The starting design is a 71-residue minibinder that rests a helix and a strand against a six-bladed beta-propeller from Adineta steineri.

Target: MDKHGFLYVSDIMKDEVRRWRMGEYNEGIIVAGGNGEGDQLSHPTFMFVDEDQTVYVSDWENKRIMKWRKDAKEGRIVAGGNGKGGNLSQLSGPEGIYVNDLGQIYVADAENHRVVRWCEGKEEGEIAVGGNGEENPLNGPVGLVLDDEGNLYVTNHWNHRIQKFEIIL

Starting binder: MPEFEGGPDSPTAQALAQMVLQYLGGHPSVVFDPDEFRVVEANDDRIVIEEIETGERVRFPIDIFRVRLPQ

Modelled complex:
């Protein structure tokens, strides 16, 4: 739900995201997916909606994050979309999304055991947490949240714990 | 233990509760419904969510790591 009283739901049966005004009984409005012109979603999992009603979707099967601005006819690739893999241009099993006020897109790249940050228009993301090294604290990150201080909270597949990553200045 | 600013009703506590319920439900469409669940504790040590109908509680400990995030 967003602060404007709208509910956004991913419909994996139709591979689309719909929006409803709370308390209304109708079919809702498609806000992402369903176009079929290169932005067709496949197994959409997580989503994030910003203050401007821009929708970001983890297009899980296509290994990419897609973006639809309010009322957009077509989505855009904003992360991944270069095949499944571990390179910084790729994603493998993208799940949770968070977009900060600067428009930076954090993605839980579950099968690569990392959280990556992407700026729109860049060919590659940057690892925010995990990915390499023998002390990688992540194991299949799924959910993620940032607080107002920029601290990153992550859930992983195999434990019932939240990992909070505090910024060191 | 220090509470999140605003305690269990803070935006961070509510967002974490949403994340935990999605994790437990195995389904990203799971919605934190305040008629069914409430946050009963939210601090640097854990978040605790109660199912209102049953009184059952789920406790998610928080492990803190210090990192330098790119900005």

The binder's first helix covers a largely nonpolar patch around target V145, Y153 and I162. Its third strand pairs with the target backbone from I162 to I168. All structures and binding outcomes here come from computation, not measurement. Each candidate is compared with the baseline, the best design so far.

## Candidate 1

The edits are S to N at position 29, R to E at 59 and V to I at 67. S29 grazes target S10, R59 has no steady contact, and V67 packs on target F165. Would this swap improve predicted binding?

Yes, and it becomes the baseline. N29 hydrogen-bonds to target S10 and packs on V9, while E59 and I67 behave like their predecessors. The amide's extra reach may explain the gain, though no edit is isolated.

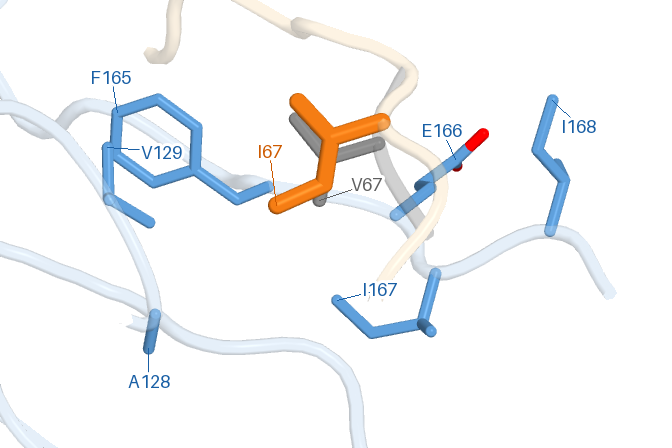
V to I at 67 near target F165 and I167, with the old side chain gray, the new orange and the target blue. Only one of the repeated predictions is pictured each time, with dashes for its possible hydrogen bonds; the text goes by what most predictions agree on, which may be fewer bonds.

## Candidate 2

Y to V at position 23 replaces a ring that packs and hydrogen-bonds around target H160. D to S at 63 replaces a salt-bridge partner of target R161. Is the predicted binding weaker?

Not weaker, just about equivalent, so the baseline stays. V23 packs on target V142, S63 hydrogen-bonds to R161, and binder L24 reaches target H160. These substitutes may offset the losses.

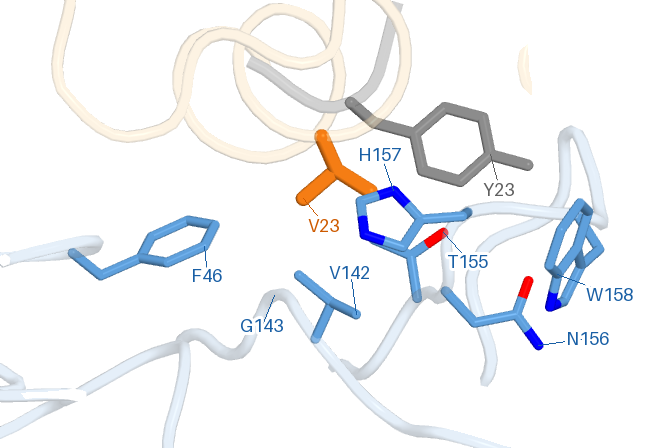
Y to V at 23 near target V142 and T155.

## Candidate 3

M to L at position 19 alters the residue covering target G143 to V145, Y153, T155 and I162. Y to Q at 23 replaces the ring beside target H160. Would the model prefer this candidate?

Yes, it is predicted to bind better and becomes the baseline. L19 keeps target G143 to V145 and T155, and Q23 hydrogen-bonds to the N156 backbone. Binder L16 and L24 pick up target I162 and H160 respectively, so smaller side chains may let the helix settle better.

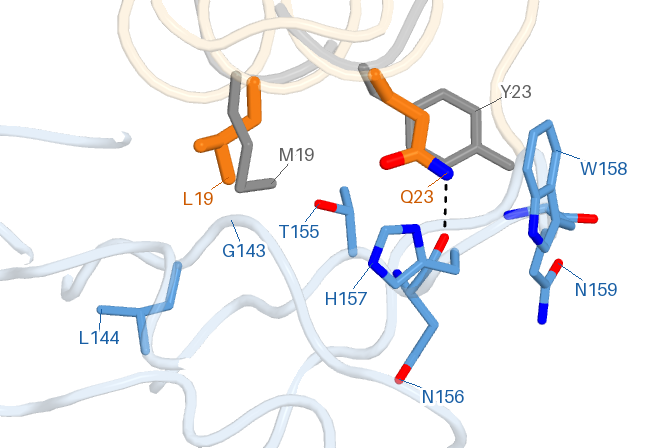
M to L at 19 and Y to Q at 23 near target L144, T155 and N156.

## Candidate 4

The edits are D to Y at position 44, which salt-bridges to target K164, and P to Y at 70, which skims target R117 and E126. Would predicted binding improve?

No, this is a large setback. Y44 only brushes target K164, and Y70 finds no steady partner. Losing the charge pair is a plausible cause, as is losing proline's rigidity.

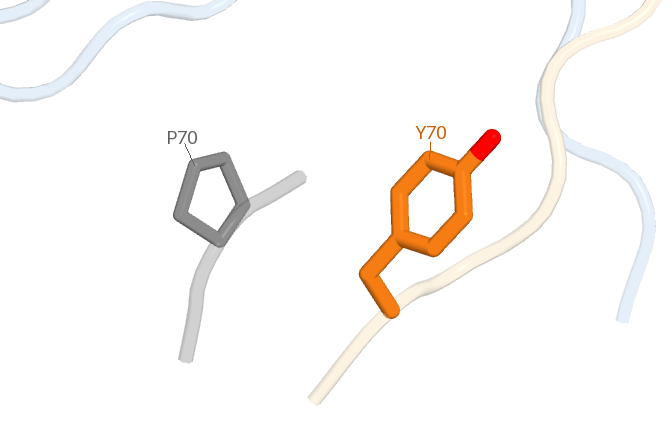
P to Y at 70, with the old binder laid onto the new pose and no target residue close enough to draw.

## Candidate 5

E to R at position 59 changes a residue grazing target H160. P to I at 61 changes one that packs on target R161 and bonds to the I162 backbone. Does the model make this a weaker binder?

Yes, far weaker, with no reliable pose. The starting design docks with R59, so suspicion falls on I61, whose branched side chain may disturb the start of the strand pairing.

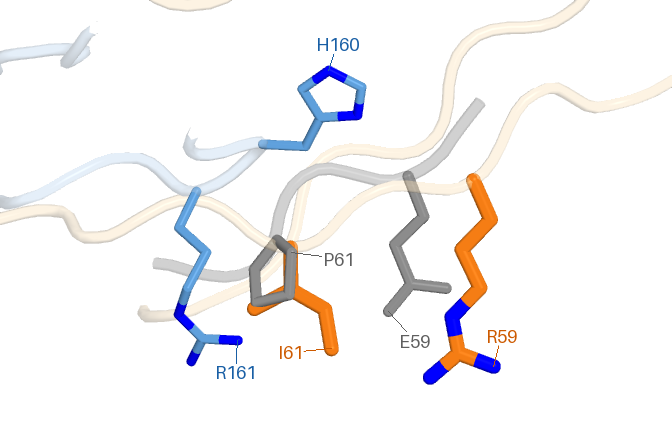
P to I at 61 and E to R at 59, laid onto the baseline pose near target H160 and R161.

## Candidate 6

The edits are D to H at position 44, I to K at 62 and I to H at 67. D44 pairs with target K164, I62 packs on target I162, and I67 on F165 and I167. Is this candidate favored?

No, the baseline is predicted to bind far better, and the candidate cannot be placed with confidence. Losing an acid while putting polar groups against nonpolar partners probably costs too much.

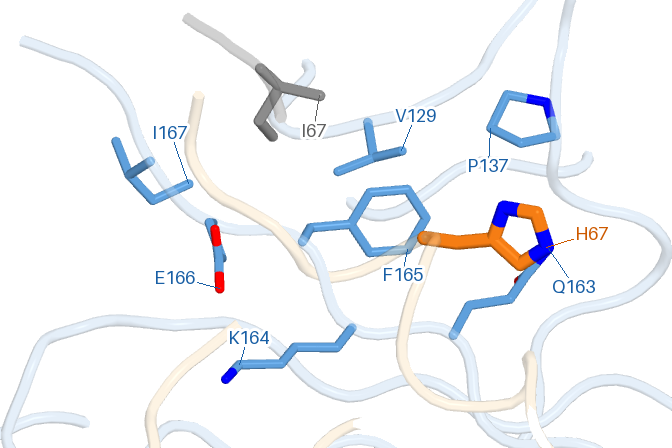
I to H at 67, laid onto the baseline pose near target F165 and I167.

## Candidate 7

Here F goes to Y at position 60, I to L at 62 and P to D at 70. F60 packs on target H160 to I162, I62 on I162, and P70 skims R117. Would the swap help predicted binding?

No, it is a major setback. Y60 loses target R161, L62 adds K164, and D70 has no steady contact. Binder E5 also nears the like-charged target E149. Disturbed packing and repulsion may both contribute.

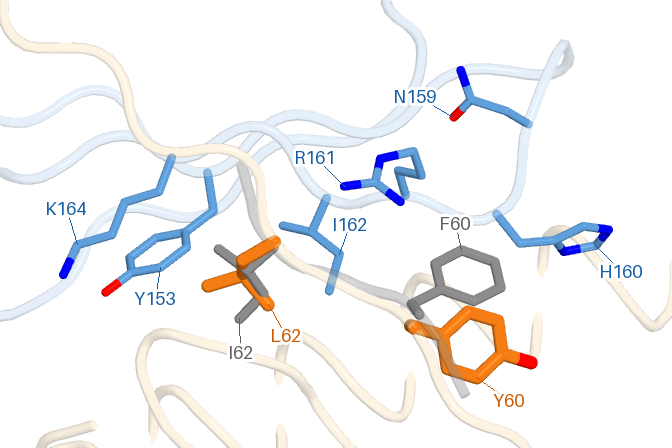
F to Y at 60 and I to L at 62 near target R161, I162 and K164.

## Candidate 8

The edits are L to A at position 21 and E to K at 36. Neither old residue steadily touches the target. Is weaker binding expected?

Not weaker; stronger, in fact, and this becomes the baseline. Neither new residue makes steady contact, and binder T12 loses target D147. The contacts do not explain the gain.

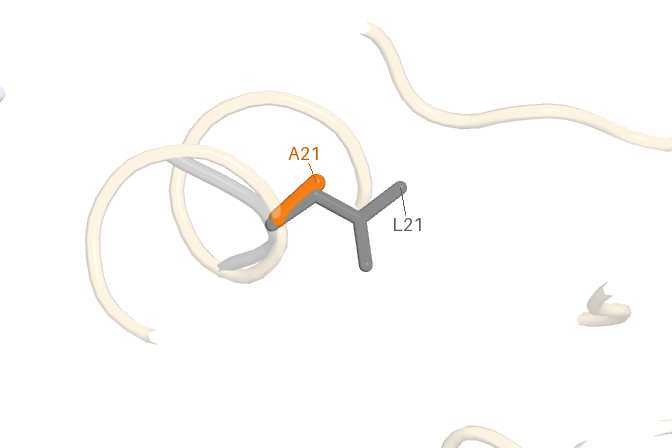
L to A at 21, with no target residue close enough to draw.

## Candidate 9

P to D at position 61 changes the residue against target R161, and I to A at 67 the one against target F165 and I167. Would the model choose this candidate?

No, the baseline is predicted to bind better. D61 gains a salt bridge to target R161 and a backbone bond to H160, but A67 loses I167. Reduced packing or the loss of proline's shape may outweigh those gains.

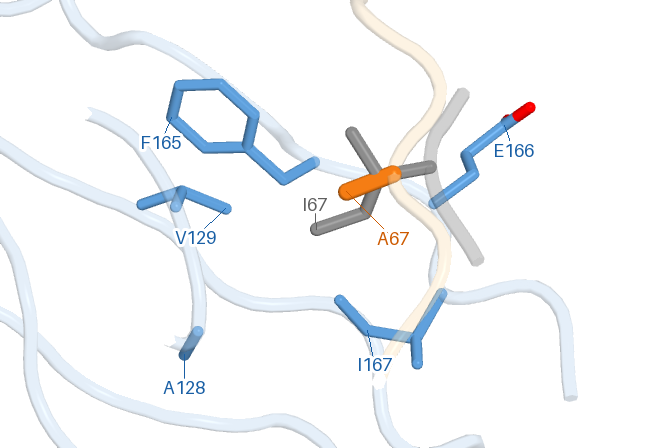
I to A at 67 near target F165 and I167.

## Candidate 10

The edits are Q to F at position 22, which grazes target F46, and Q to W at 71, which grazes target Q104, R117 and L169. Does predicted binding improve?

No, it falls sharply. F22 finds no steady partner, while W71 packs on target R117, E126 and A128. Binder L24, P28 and N29 each lose a contact, suggesting that the added bulk shifts the pose.

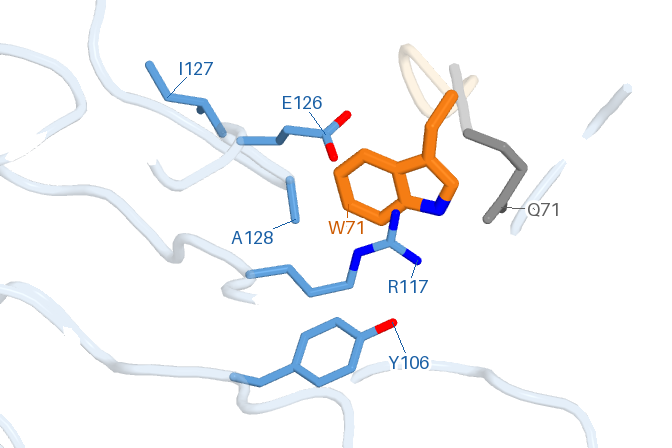
Q to W at 71 near target R117, E126 and A128, with the old binder laid onto the new pose.

## Candidate 11

F to L at position 4 changes a residue brushing target Y153. L to F at 69 changes one packed on target R117, A128 and I167. Is this a weaker binder in the model?

Yes, it is weaker. L4 has no steady contact, and F69 loses target R117. A flat ring may fit this spot less well than leucine, though either edit could be responsible.

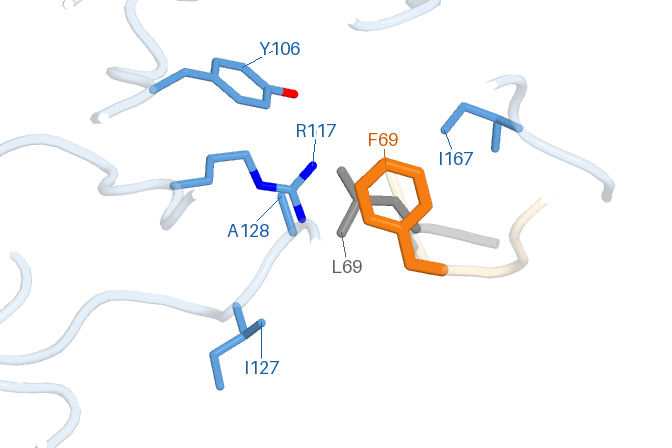
L to F at 69 near target R117, A128 and I167.

## Candidate 12

The edits are L to Q at position 16, which packs on target Y153 and I162, and D to F at 63, which salt-bridges to target R161. Would this candidate be preferred?

No, the baseline is predicted to bind far better, and no dependable pose emerges. Serine at 63 is tolerated in candidate 2, so the likelier trouble is the ring's nonpolar bulk or glutamine's polarity on a nonpolar patch.

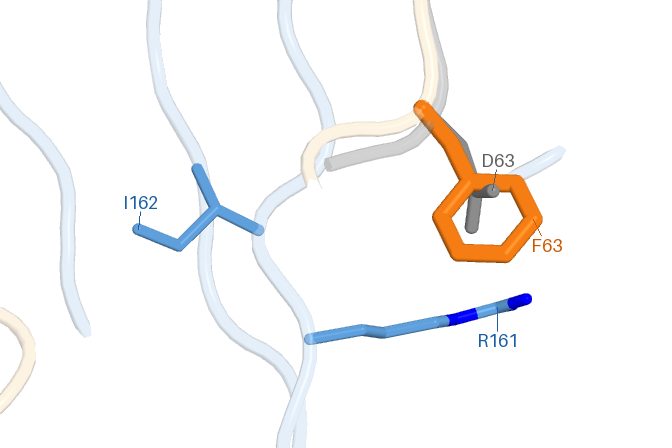
D to F at 63 near target R161 and I162.

## Candidate 13

Here L goes to V at position 16, L to F at 19 and F to L at 60. L16 packs on target Y153 and I162, L19 on G143 to V145 and T155, and F60 on H160 to I162. Is an improvement predicted?

No, a large setback. V16 keeps its partners, F19 trades target V145 and T155 for F46, and L60 loses R161. Binder Q23 and N29 lose hydrogen bonds, perhaps because the ring at 19 displaces the helix.

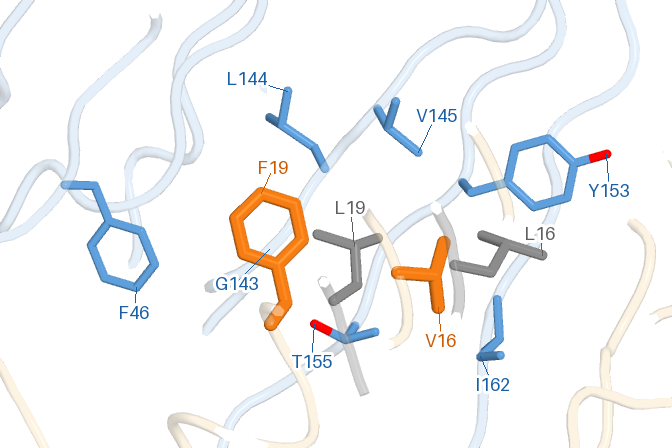
L to F at 19 and L to V at 16 near target F46, V145 and Y153.

## Candidate 14

The edits are P to E at position 61, R to G at 68 and Q to N at 71. P61 packs on target R161, while R68 and Q71 lightly touch the target around L169. Does predicted binding weaken?

Yes, greatly. E61 salt-bridges to target R161, and G68 and N71 make only glancing contact. Binder I67 loses target I167 and L69 loses R117, so flexible glycine may loosen the strand. Losing P61 may also matter.

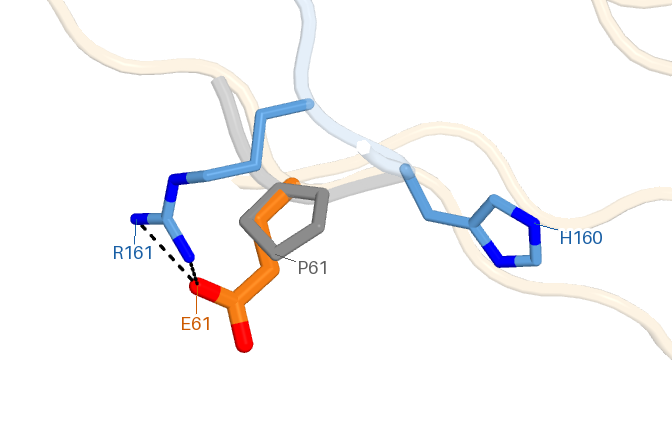
P to E at 61 near target H160 and R161.

## Candidate 15

P to I at position 28 changes the residue on target T45 and F46, and L to N at 69 the one on target R117, A128 and I167. Does the model favor the result?

No, it strongly favors the baseline. I28 keeps its partners, but N69 loses target R117 and A128 while gaining a backbone bond to I168. Asparagine probably covers this spot poorly, and binder N29's loss of contacts with target S10 suggests a shifted loop.

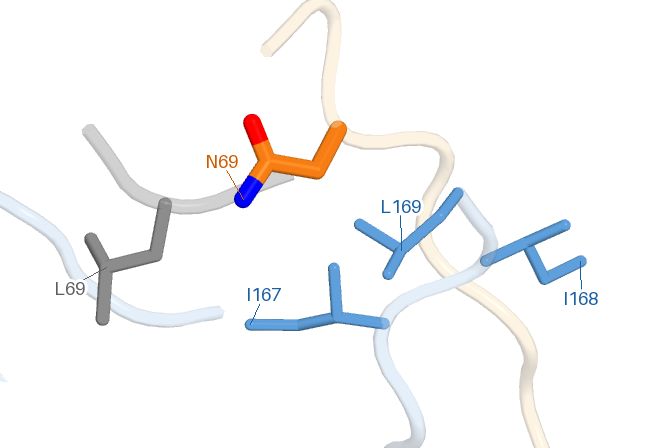
L to N at 69 near target I167 and I168, with the old binder laid onto the new pose.

## Candidate 16

The edits are L to Y at position 19, F to Y at 65 and P to V at 70. L19 covers target G143 to V145 and T155, F65 packs on target P137, Q163 and F165, and P70's backbone bonds to target R117. Would predicted binding improve?

No, it drops steeply. Y19 reaches target F46, G96 and I97 but leaves T155, Y65 hydrogen-bonds to Q163, and V70 loses R117. As in candidate 13, a ring at 19 may displace the helix.

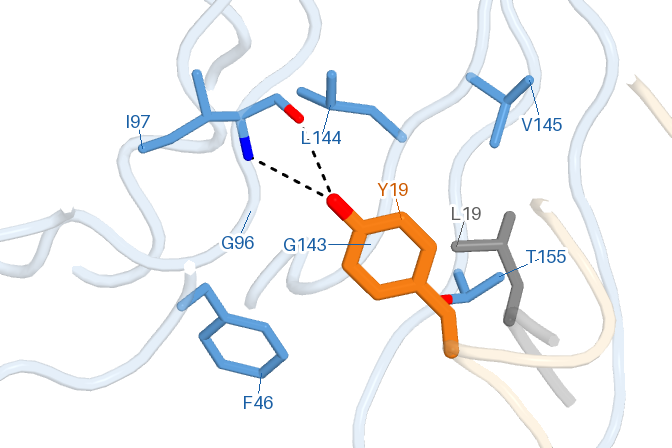
L to Y at 19 near target F46, G96 and I97.

## What the predictions favor

The best design is candidate 8, with a confidently modelled interface and far better predicted binding than the start. It carries L19, A21, Q23, N29, K36, E59 and I67.

Final binder: MPEFEGGPDSPTAQALAQLVAQQLGGHPNVVFDPDKFRVVEANDDRIVIEEIETGERVEFPIDIFRIRLPQ

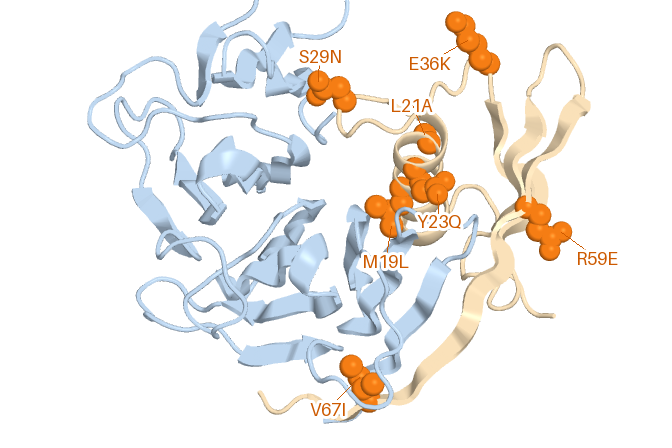
The final complex, with the target pale blue, the binder pale orange and changed side chains as orange spheres.

Because edits come in groups, preferences at single positions are inferences. The predictions favor a binder strand paired with target I162 to I168, with nonpolar side chains at 60, 62, 65, 67 and 69 and an acid or small polar residue at 63, facing target R161. On the helix, leucines at 16 and 19 suit the nonpolar patch. Amides at 23 and 29 supply hydrogen bonds near target N156 and S10, and an acid at 44 meets target K164.

The predictions argue against rings at binder position 19, polar replacements in the nonpolar contacts, glycine in the strand, and replacing the prolines at 28, 61 or 70. An added salt bridge or a bulkier side chain is no assurance of better predicted binding when the existing fit is disturbed.